The target was a DUF4276 family protein from Actinomycetes.

Target sequence: MTRIVASVVEGHGEVKALPELLRRITNEAGIFDSQVAEPFRLGRDHMRSTKVRDAVRMQWANINQRGGIGVVVVLYDSDDDDPQQCVKATREALEGQEAVVAVAVREYEAWFLAGIESLRDHRAVKDDAAYPKDPEAKRGAKEALQEQMIENYAETRHQVAFSSRLDLDATARRSPSFARFREQFLASLTAA

Starting minibinder sequence: MDEEEEERRRRAEEFLRENFSEEELEVLRENDDIEIVKDNWSFLERLYPNSPRKQKRFLRLFLR

This is the structural model for those sequences.
Amino acid sequence: MTRIVASVVEGHGEVKALPELLRRITNEAGIFDSQVAEPFRLGRDHMRSTKVRDAVRMQWANINQRGGIGVVVVLYDSDDDDPQQCVKATREALEGQEAVVAVAVREYEAWFLAGIESLRDHRAVKDDAAYPKDPEAKRGAKEALQEQMIENYAETRHQVAFSSRLDLDATARRSPSFARFREQFLASLTAA
Amino acid sequence: MDEEEEERRRRAEEFLRENFSEEELEVLRENDDIEIVKDNWSFLERLYPNSPRKQKRFLRLFLR
């Protein structure tokens, strides 16, 4: 029985990047009977309103048409907001709909900073790329990432490429939000 | 915006125009629902293929 991995994402880059990241997480965990569905895109302002509930319901309808076994991941950036308050508000807005609520602390690109050394093999990343600072301390992850690159960062191109190369264990050691996301996602997927 | 996404958004606009009154469309615009529908139109088409009635019924939830 195939388990459907569905998602609701904020940005145009995540529409391609998150499916790749989720495939990586499942493969590295030894889960090969899952299939990642097309994300539903929802603007950040809607991630804490009844619209996120409706988007999650749509993804559950998609899962149910494909055998009824799966998980829905809601992923967006906290930016300047308190990440714990973001999660709480989204869960309240979901009104009991089942979903993994994954808030990237500050920005999705902070996960790339956390694992930046593993991205050195990509042709767009400097051979000595490093980020010794706390990747979750403040906004500016895209700018900090750009400083470690030899070409301009383009979300729609690089976000998926870096998600496909990122060392997930190294990233989890430096990013509590990534570690929490991966743990909660795998727990939900295996309980499905 | 690439050609595939533009075509997808165009189909969504045509569906909305054909199935909703101008008053209903104004409500959807004020709530930012038009853009959500346009952004995800291919998903809605696949979820309820060949069923404009189900597509319309789902979209009417946004009017409430």

Nothing here was measured: every structure and every effect on binding was computed.

Predicted affinity class for I36V+R46E: compromised. In the starting design, the binder's third helix had rested I36 against target F40, L42, H46 and K51, while its R46 formed a salt bridge with target E38. The variant could not be placed on the target with confidence. Valine offers less nonpolar surface, and glutamate would face a like charge, so either mutation could have contributed.

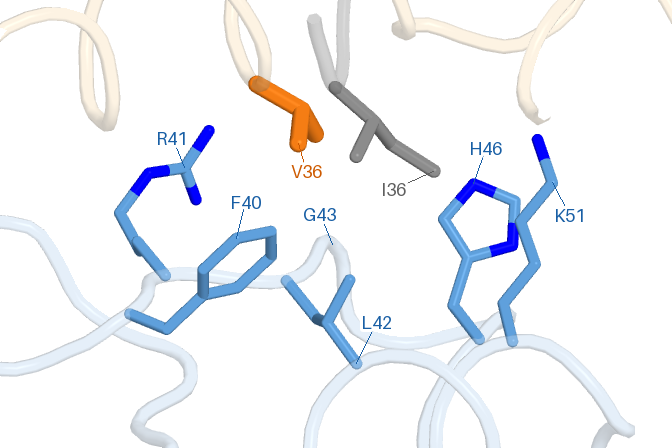
I36V beside target F40, L42, H46 and K51, with the old side chain gray, the new one orange and target residues blue. Only one of the repeated predictions is pictured each time, with dashes for its possible hydrogen bonds; some don't hold up in repeat predictions, and the text doesn't count them.

The E5W+L47A variant was predicted to bind worse than the starting design. Tryptophan in the binder's first helix packed against target H12, which E5 had only grazed, and binder F62 picked up target K51. In the third helix, A47 kept a backbone hydrogen bond to target Q65 but lost leucine's packing against target N62. That loss may have outweighed the gains.

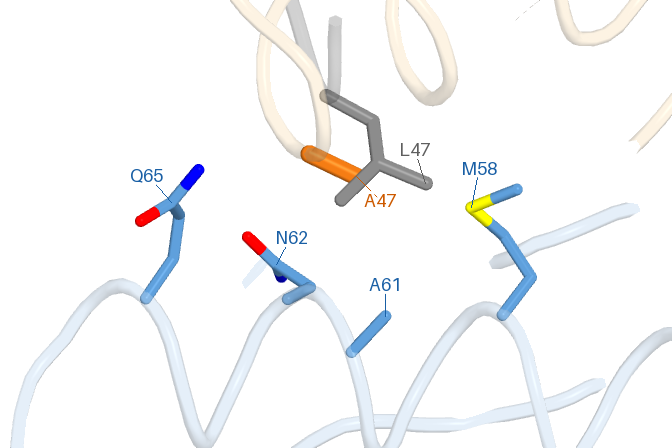
L47A near target M58, A61, N62 and Q65.

Where N40T+L47Y was introduced, computed affinity fell sharply, and no reliable binding mode remained. Binder N40 had lain against target F40 and hydrogen-bonded to the backbone of R41, on a target strand. Threonine may have been too short to reach that backbone, or tyrosine too bulky for the binder's position 47.

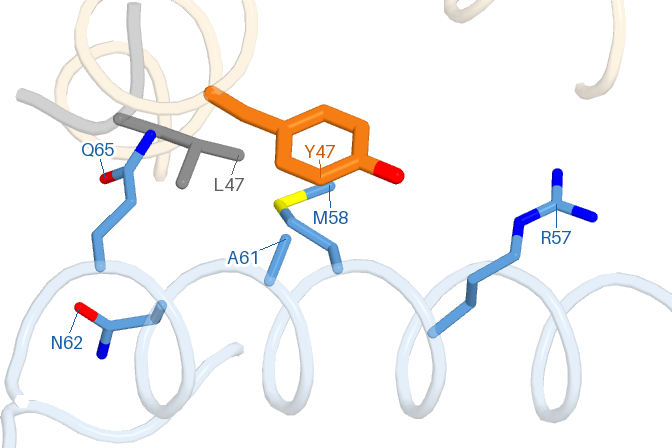
L47Y near target M58, A61, N62 and Q65.

Predicted affinity class for D39Y+N40Y: severely compromised. These neighbors in the binder had both held target R41, D39 through a salt bridge and N40 through the backbone. Tyrosines replaced the charge and the compact amide with large rings, which plausibly explained why the modelled complex became uncertain.

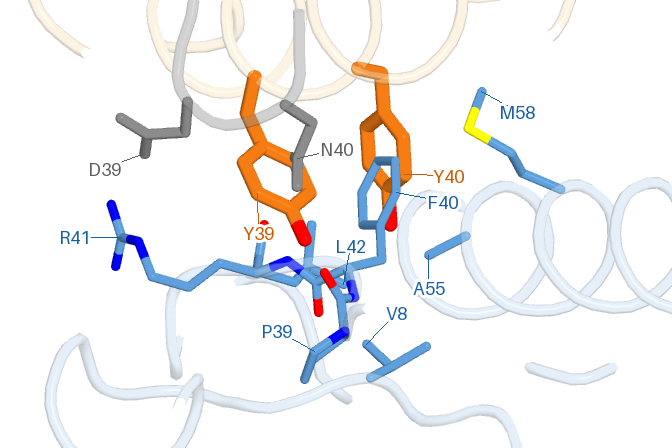
D39Y+N40Y laid onto the earlier design's pose, near target P39, F40, R41 and L42.

The F43K+R46Q variant was expected to bind the target less well. Binder F43 had packed against target F40, M58, Q59 and N62. Lysine retained F40, but otherwise turned to a target loop, forming a salt bridge with E38 and both packing and backbone hydrogen bonding with P39. Binder Q46 held no lasting contact, although binder R8 now paired with target E38. The new polar contacts apparently did not make up for leaving the nonpolar side chain of target M58.

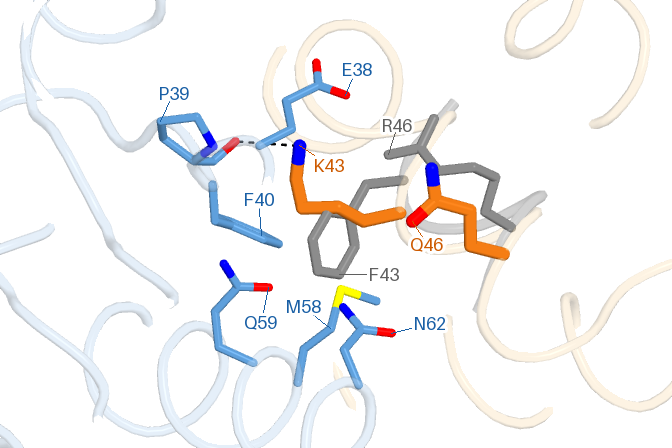
F43K+R46Q near target E38, P39, F40 and M58.

With L47A+F62E, the binder's predicted affinity slipped. Binder A47 lost target N62 and only brushed Q65. In the binder's fourth helix, F62 had lain against target D54, whereas glutamate lay against target R57 and M58, and binder L44 lost its contact with M58. The smaller side chain and the added charge may both have loosened the nonpolar packing.

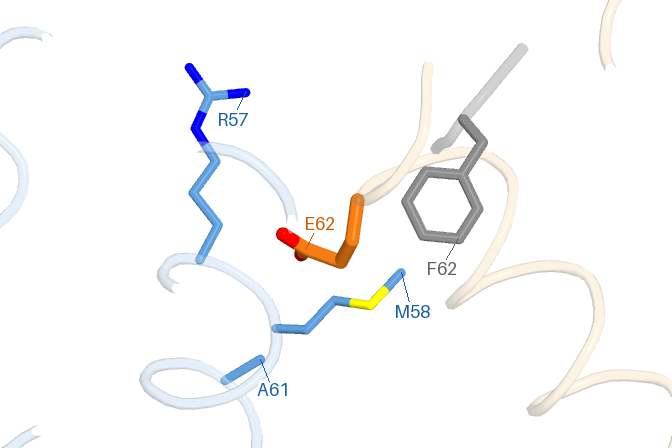
F62E near target R57, M58 and A61, with the old binder laid onto the new pose.

Predicted affinity class for F43I+L44K: badly compromised. Both original binder residues had packed on target M58, and the variant had no dependable pose. Lysine brought a charge to this nonpolar contact, while isoleucine branches close to the backbone and may have fitted the helix poorly. The starting sequence remained the working design.

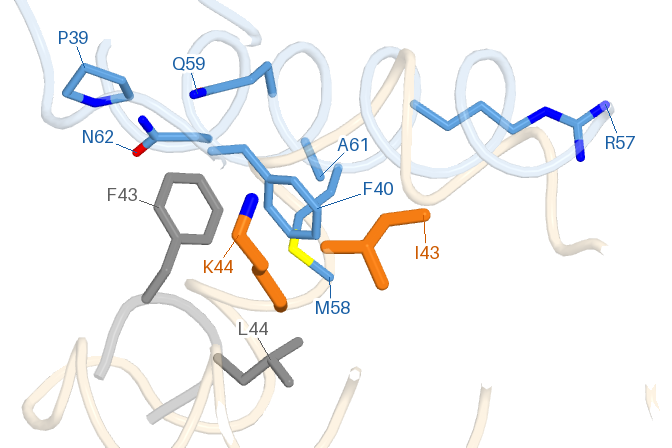
F43I+L44K laid onto the earlier design's pose, near target F40, M58, Q59 and N62.

The F43L+L47V variant was predicted to bind the target far better. Binder L43 kept target F40 and M58 while letting go of Q59 and N62. Binder V47 retained target N62 and the backbone hydrogen bond to Q65, and also reached M58 and A61. Elsewhere, binder F58 gained target F40, binder F62 gained target L42, and binder D39 hydrogen-bonded to target H12. In exchange, binder D32 lost its hydrogen bond to target H46, and binder I36 lost target L42 and K51.

Two somewhat smaller nonpolar side chains, a helical turn apart, seemed to let the binder settle more snugly around target F40 and M58, though their separate shares were unknown. This variant became the working design.

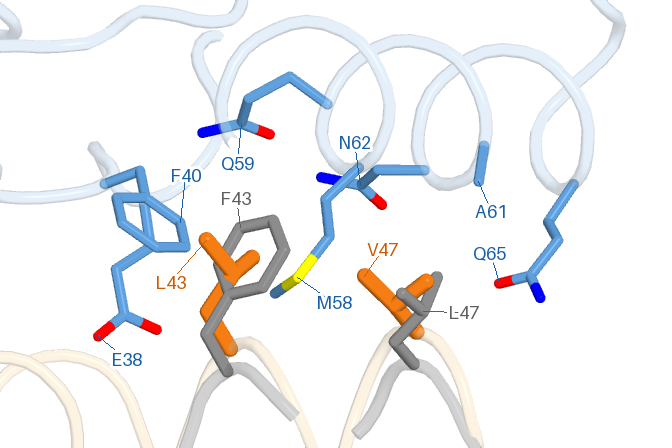
F43L+L47V near target F40, M58, A61, N62 and Q65.

Where N40D+F62I was made, modelled affinity dropped steeply, and the binder's placement became uncertain. Aspartate resembles asparagine in shape but cannot donate a hydrogen bond, which binder N40 may have been doing at the backbone of target R41. Isoleucine also removed the ring of binder F62, which in the working design spanned target F40, L42, K51 and D54.

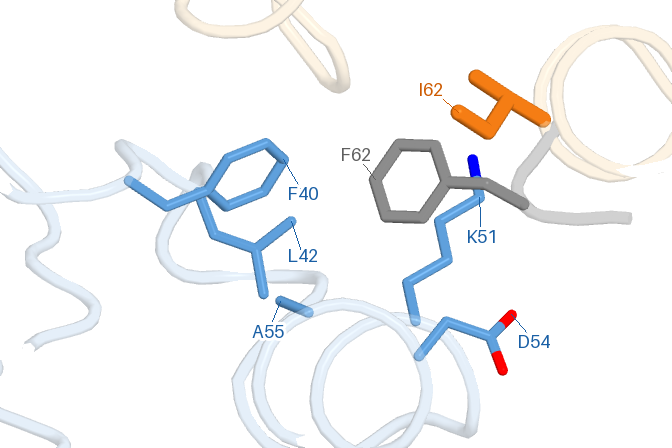
F62I near target F40, L42, K51 and D54.

Predicted affinity class for R8A+N31D: improved. Position 8, in the binder's first helix, made no persistent target contact with either side chain, and position 31, in the second, only skimmed target H46 before and after. Binder S42 even lost a hydrogen bond to target E38. The contacts did not explain the gain. Both mutations were carried into the working design, alongside F43L+L47V.

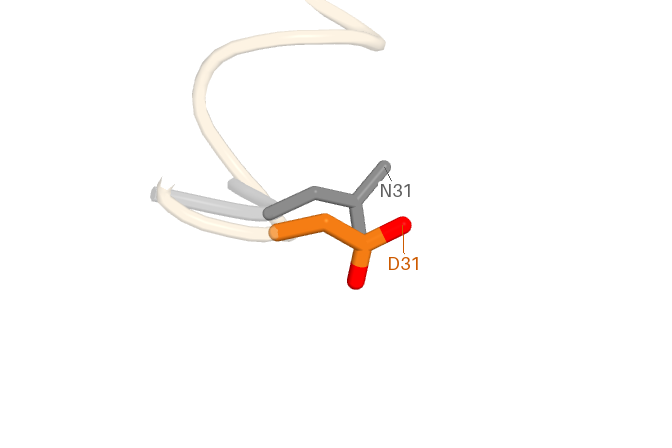
N31D, with no target residue close enough to be drawn.

The L44F+L61Y variant was computed to bind more weakly than the updated working design. Binder F44 added target F40 to its contact with M58, and binder I36 gained target H46. Binder position 61 stayed at the fringe of target D54. However, binder F58 lost target F40 and D54, and binder F62 lost target L42. The larger side chain at position 44 may have crowded out the fourth helix's own rings.

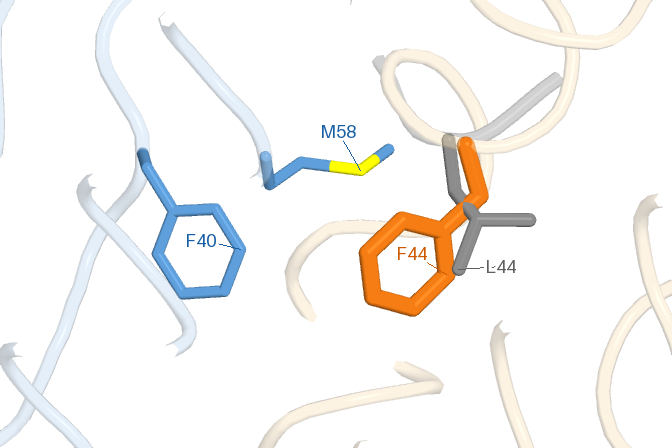
L44F beside target F40 and M58.

With I36T+L44F, expected affinity declined. Binder T36 still touched target F40, though with a more polar side chain, and binder F44 still touched target M58. Binder Y48 lost target M58, and binder F58 again lost target F40. That repeated loss supported the idea that phenylalanine at position 44 displaced its neighbors, although L44F was never tested alone.

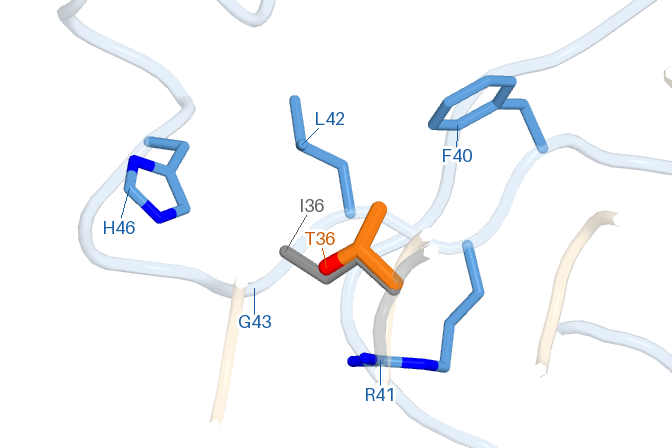
I36T near target F40, R41, L42 and H46.

Predicted affinity class for N40D+L63N: heavily compromised. Once more, no trustworthy complex emerged. Binder L63, in the fourth helix, had made only glancing contact with target K51, so suspicion fell mainly on the loss of binder N40's amide beside target F40 and R41. An effect of L63N on the binder's own fold could not be excluded.

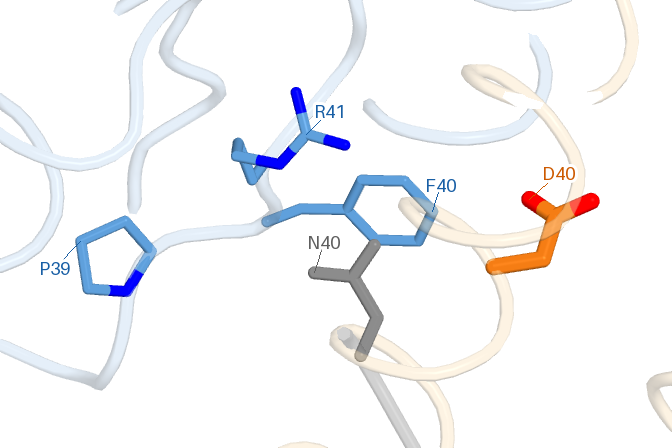
N40D laid onto the earlier design's pose, near target P39, F40 and R41.

The D32E+R46H variant was predicted to bind the target about as well as the working design. Binder position 32, in a loop, had no stable target contact as either acid. Histidine at binder position 46 gave up the salt bridge with target E38, and its backbone hydrogen-bonded to target Q65. The salt bridge therefore seemed replaceable here. Neither mutation was kept.

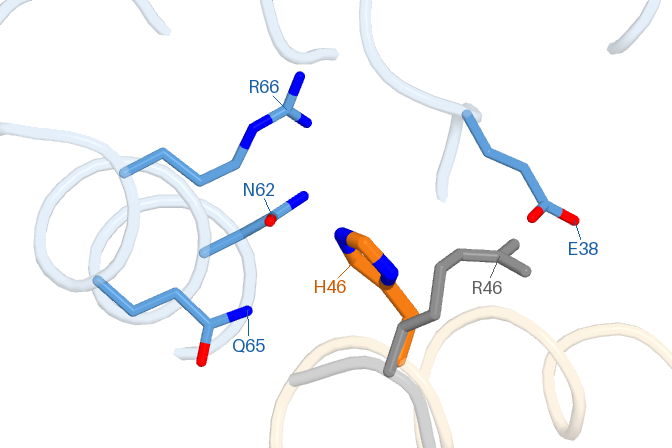
R46H near target E38, N62, Q65 and R66.

Where N40R+R46Y was introduced, computed affinity plunged, leaving no convincing pose. Tyrosine removed the binder's salt bridge with target E38, but the previous variant had tolerated that loss. The likelier cause was arginine at binder position 40, a long, positive side chain where a short amide had met the backbone of target R41. Tyrosine's bulk may also have mattered.

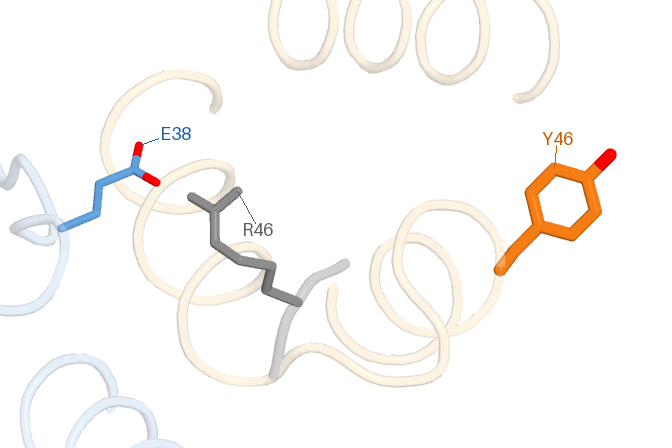
R46Y laid onto the earlier design's pose, near target E38.

Predicted affinity class for L43F+V47L: strongly compromised. These mutations restored the starting residues while keeping R8A+N31D. Binder F43 touched target F40, Q59 and N62 but lost E38 and M58, and binder L47 kept target N62 but lost M58 and A61. Binder L44 also left target M58, binder F58 left target D54, and binder F62 left target L42. A backbone hydrogen bond from binder L47 to target Q65 and contact between binder I36 and target K51 returned, apparently to little benefit. The reversal reinforced the inference that the smaller pair allowed better packing around target M58.

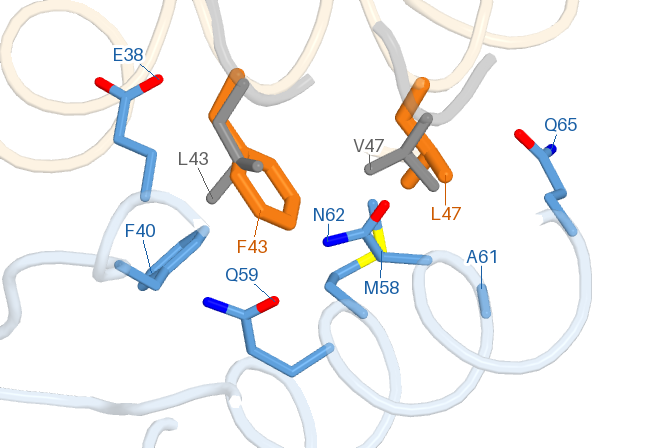
L43F+V47L near target F40, M58, A61, N62 and Q65.

The best design overall carried R8A+N31D+F43L+L47V. It had a confidently modelled interface and was predicted to bind far better than the start.

Final sequence: MDEEEEEARRRAEEFLRENFSEEELEVLREDDDIEIVKDNWSLLERVYPNSPRKQKRFLRLFLR

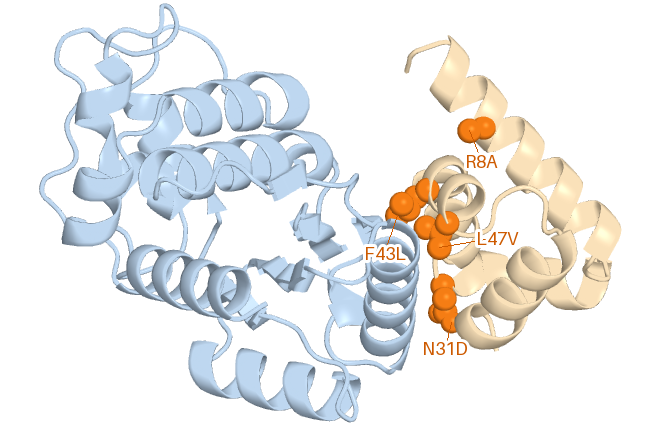
The whole final complex, with the target pale blue, the binder pale orange and side chains that differ from the start shown as orange spheres.

Taken together, the predictions favored a binder that covered target F40 and M58 with nonpolar side chains of well-matched size. On the binder's third helix, that meant isoleucine at 36, leucines at 43 and 44, and valine at 47, which also reached target A61 and N62. Binder Y48, F58 and F62 completed the patch, with F62 extending to target L42 and K51.

Among polar contacts, the predictions most consistently favored binder N40 against the backbone of target R41, since every variant that replaced it lost a reliable pose. Binder D33 and D39 supplied acids for target K51 and R41, while binder R46 paired with target E38 but appeared more negotiable.

The changes to avoid, on these predictions, were replacing binder N40, putting a charge at 43, 44 or 62, placing an aromatic ring at 43, 44 or 47, and trimming 47 to alanine. Because mutations always came in pairs, each of these single-position preferences remained an inference.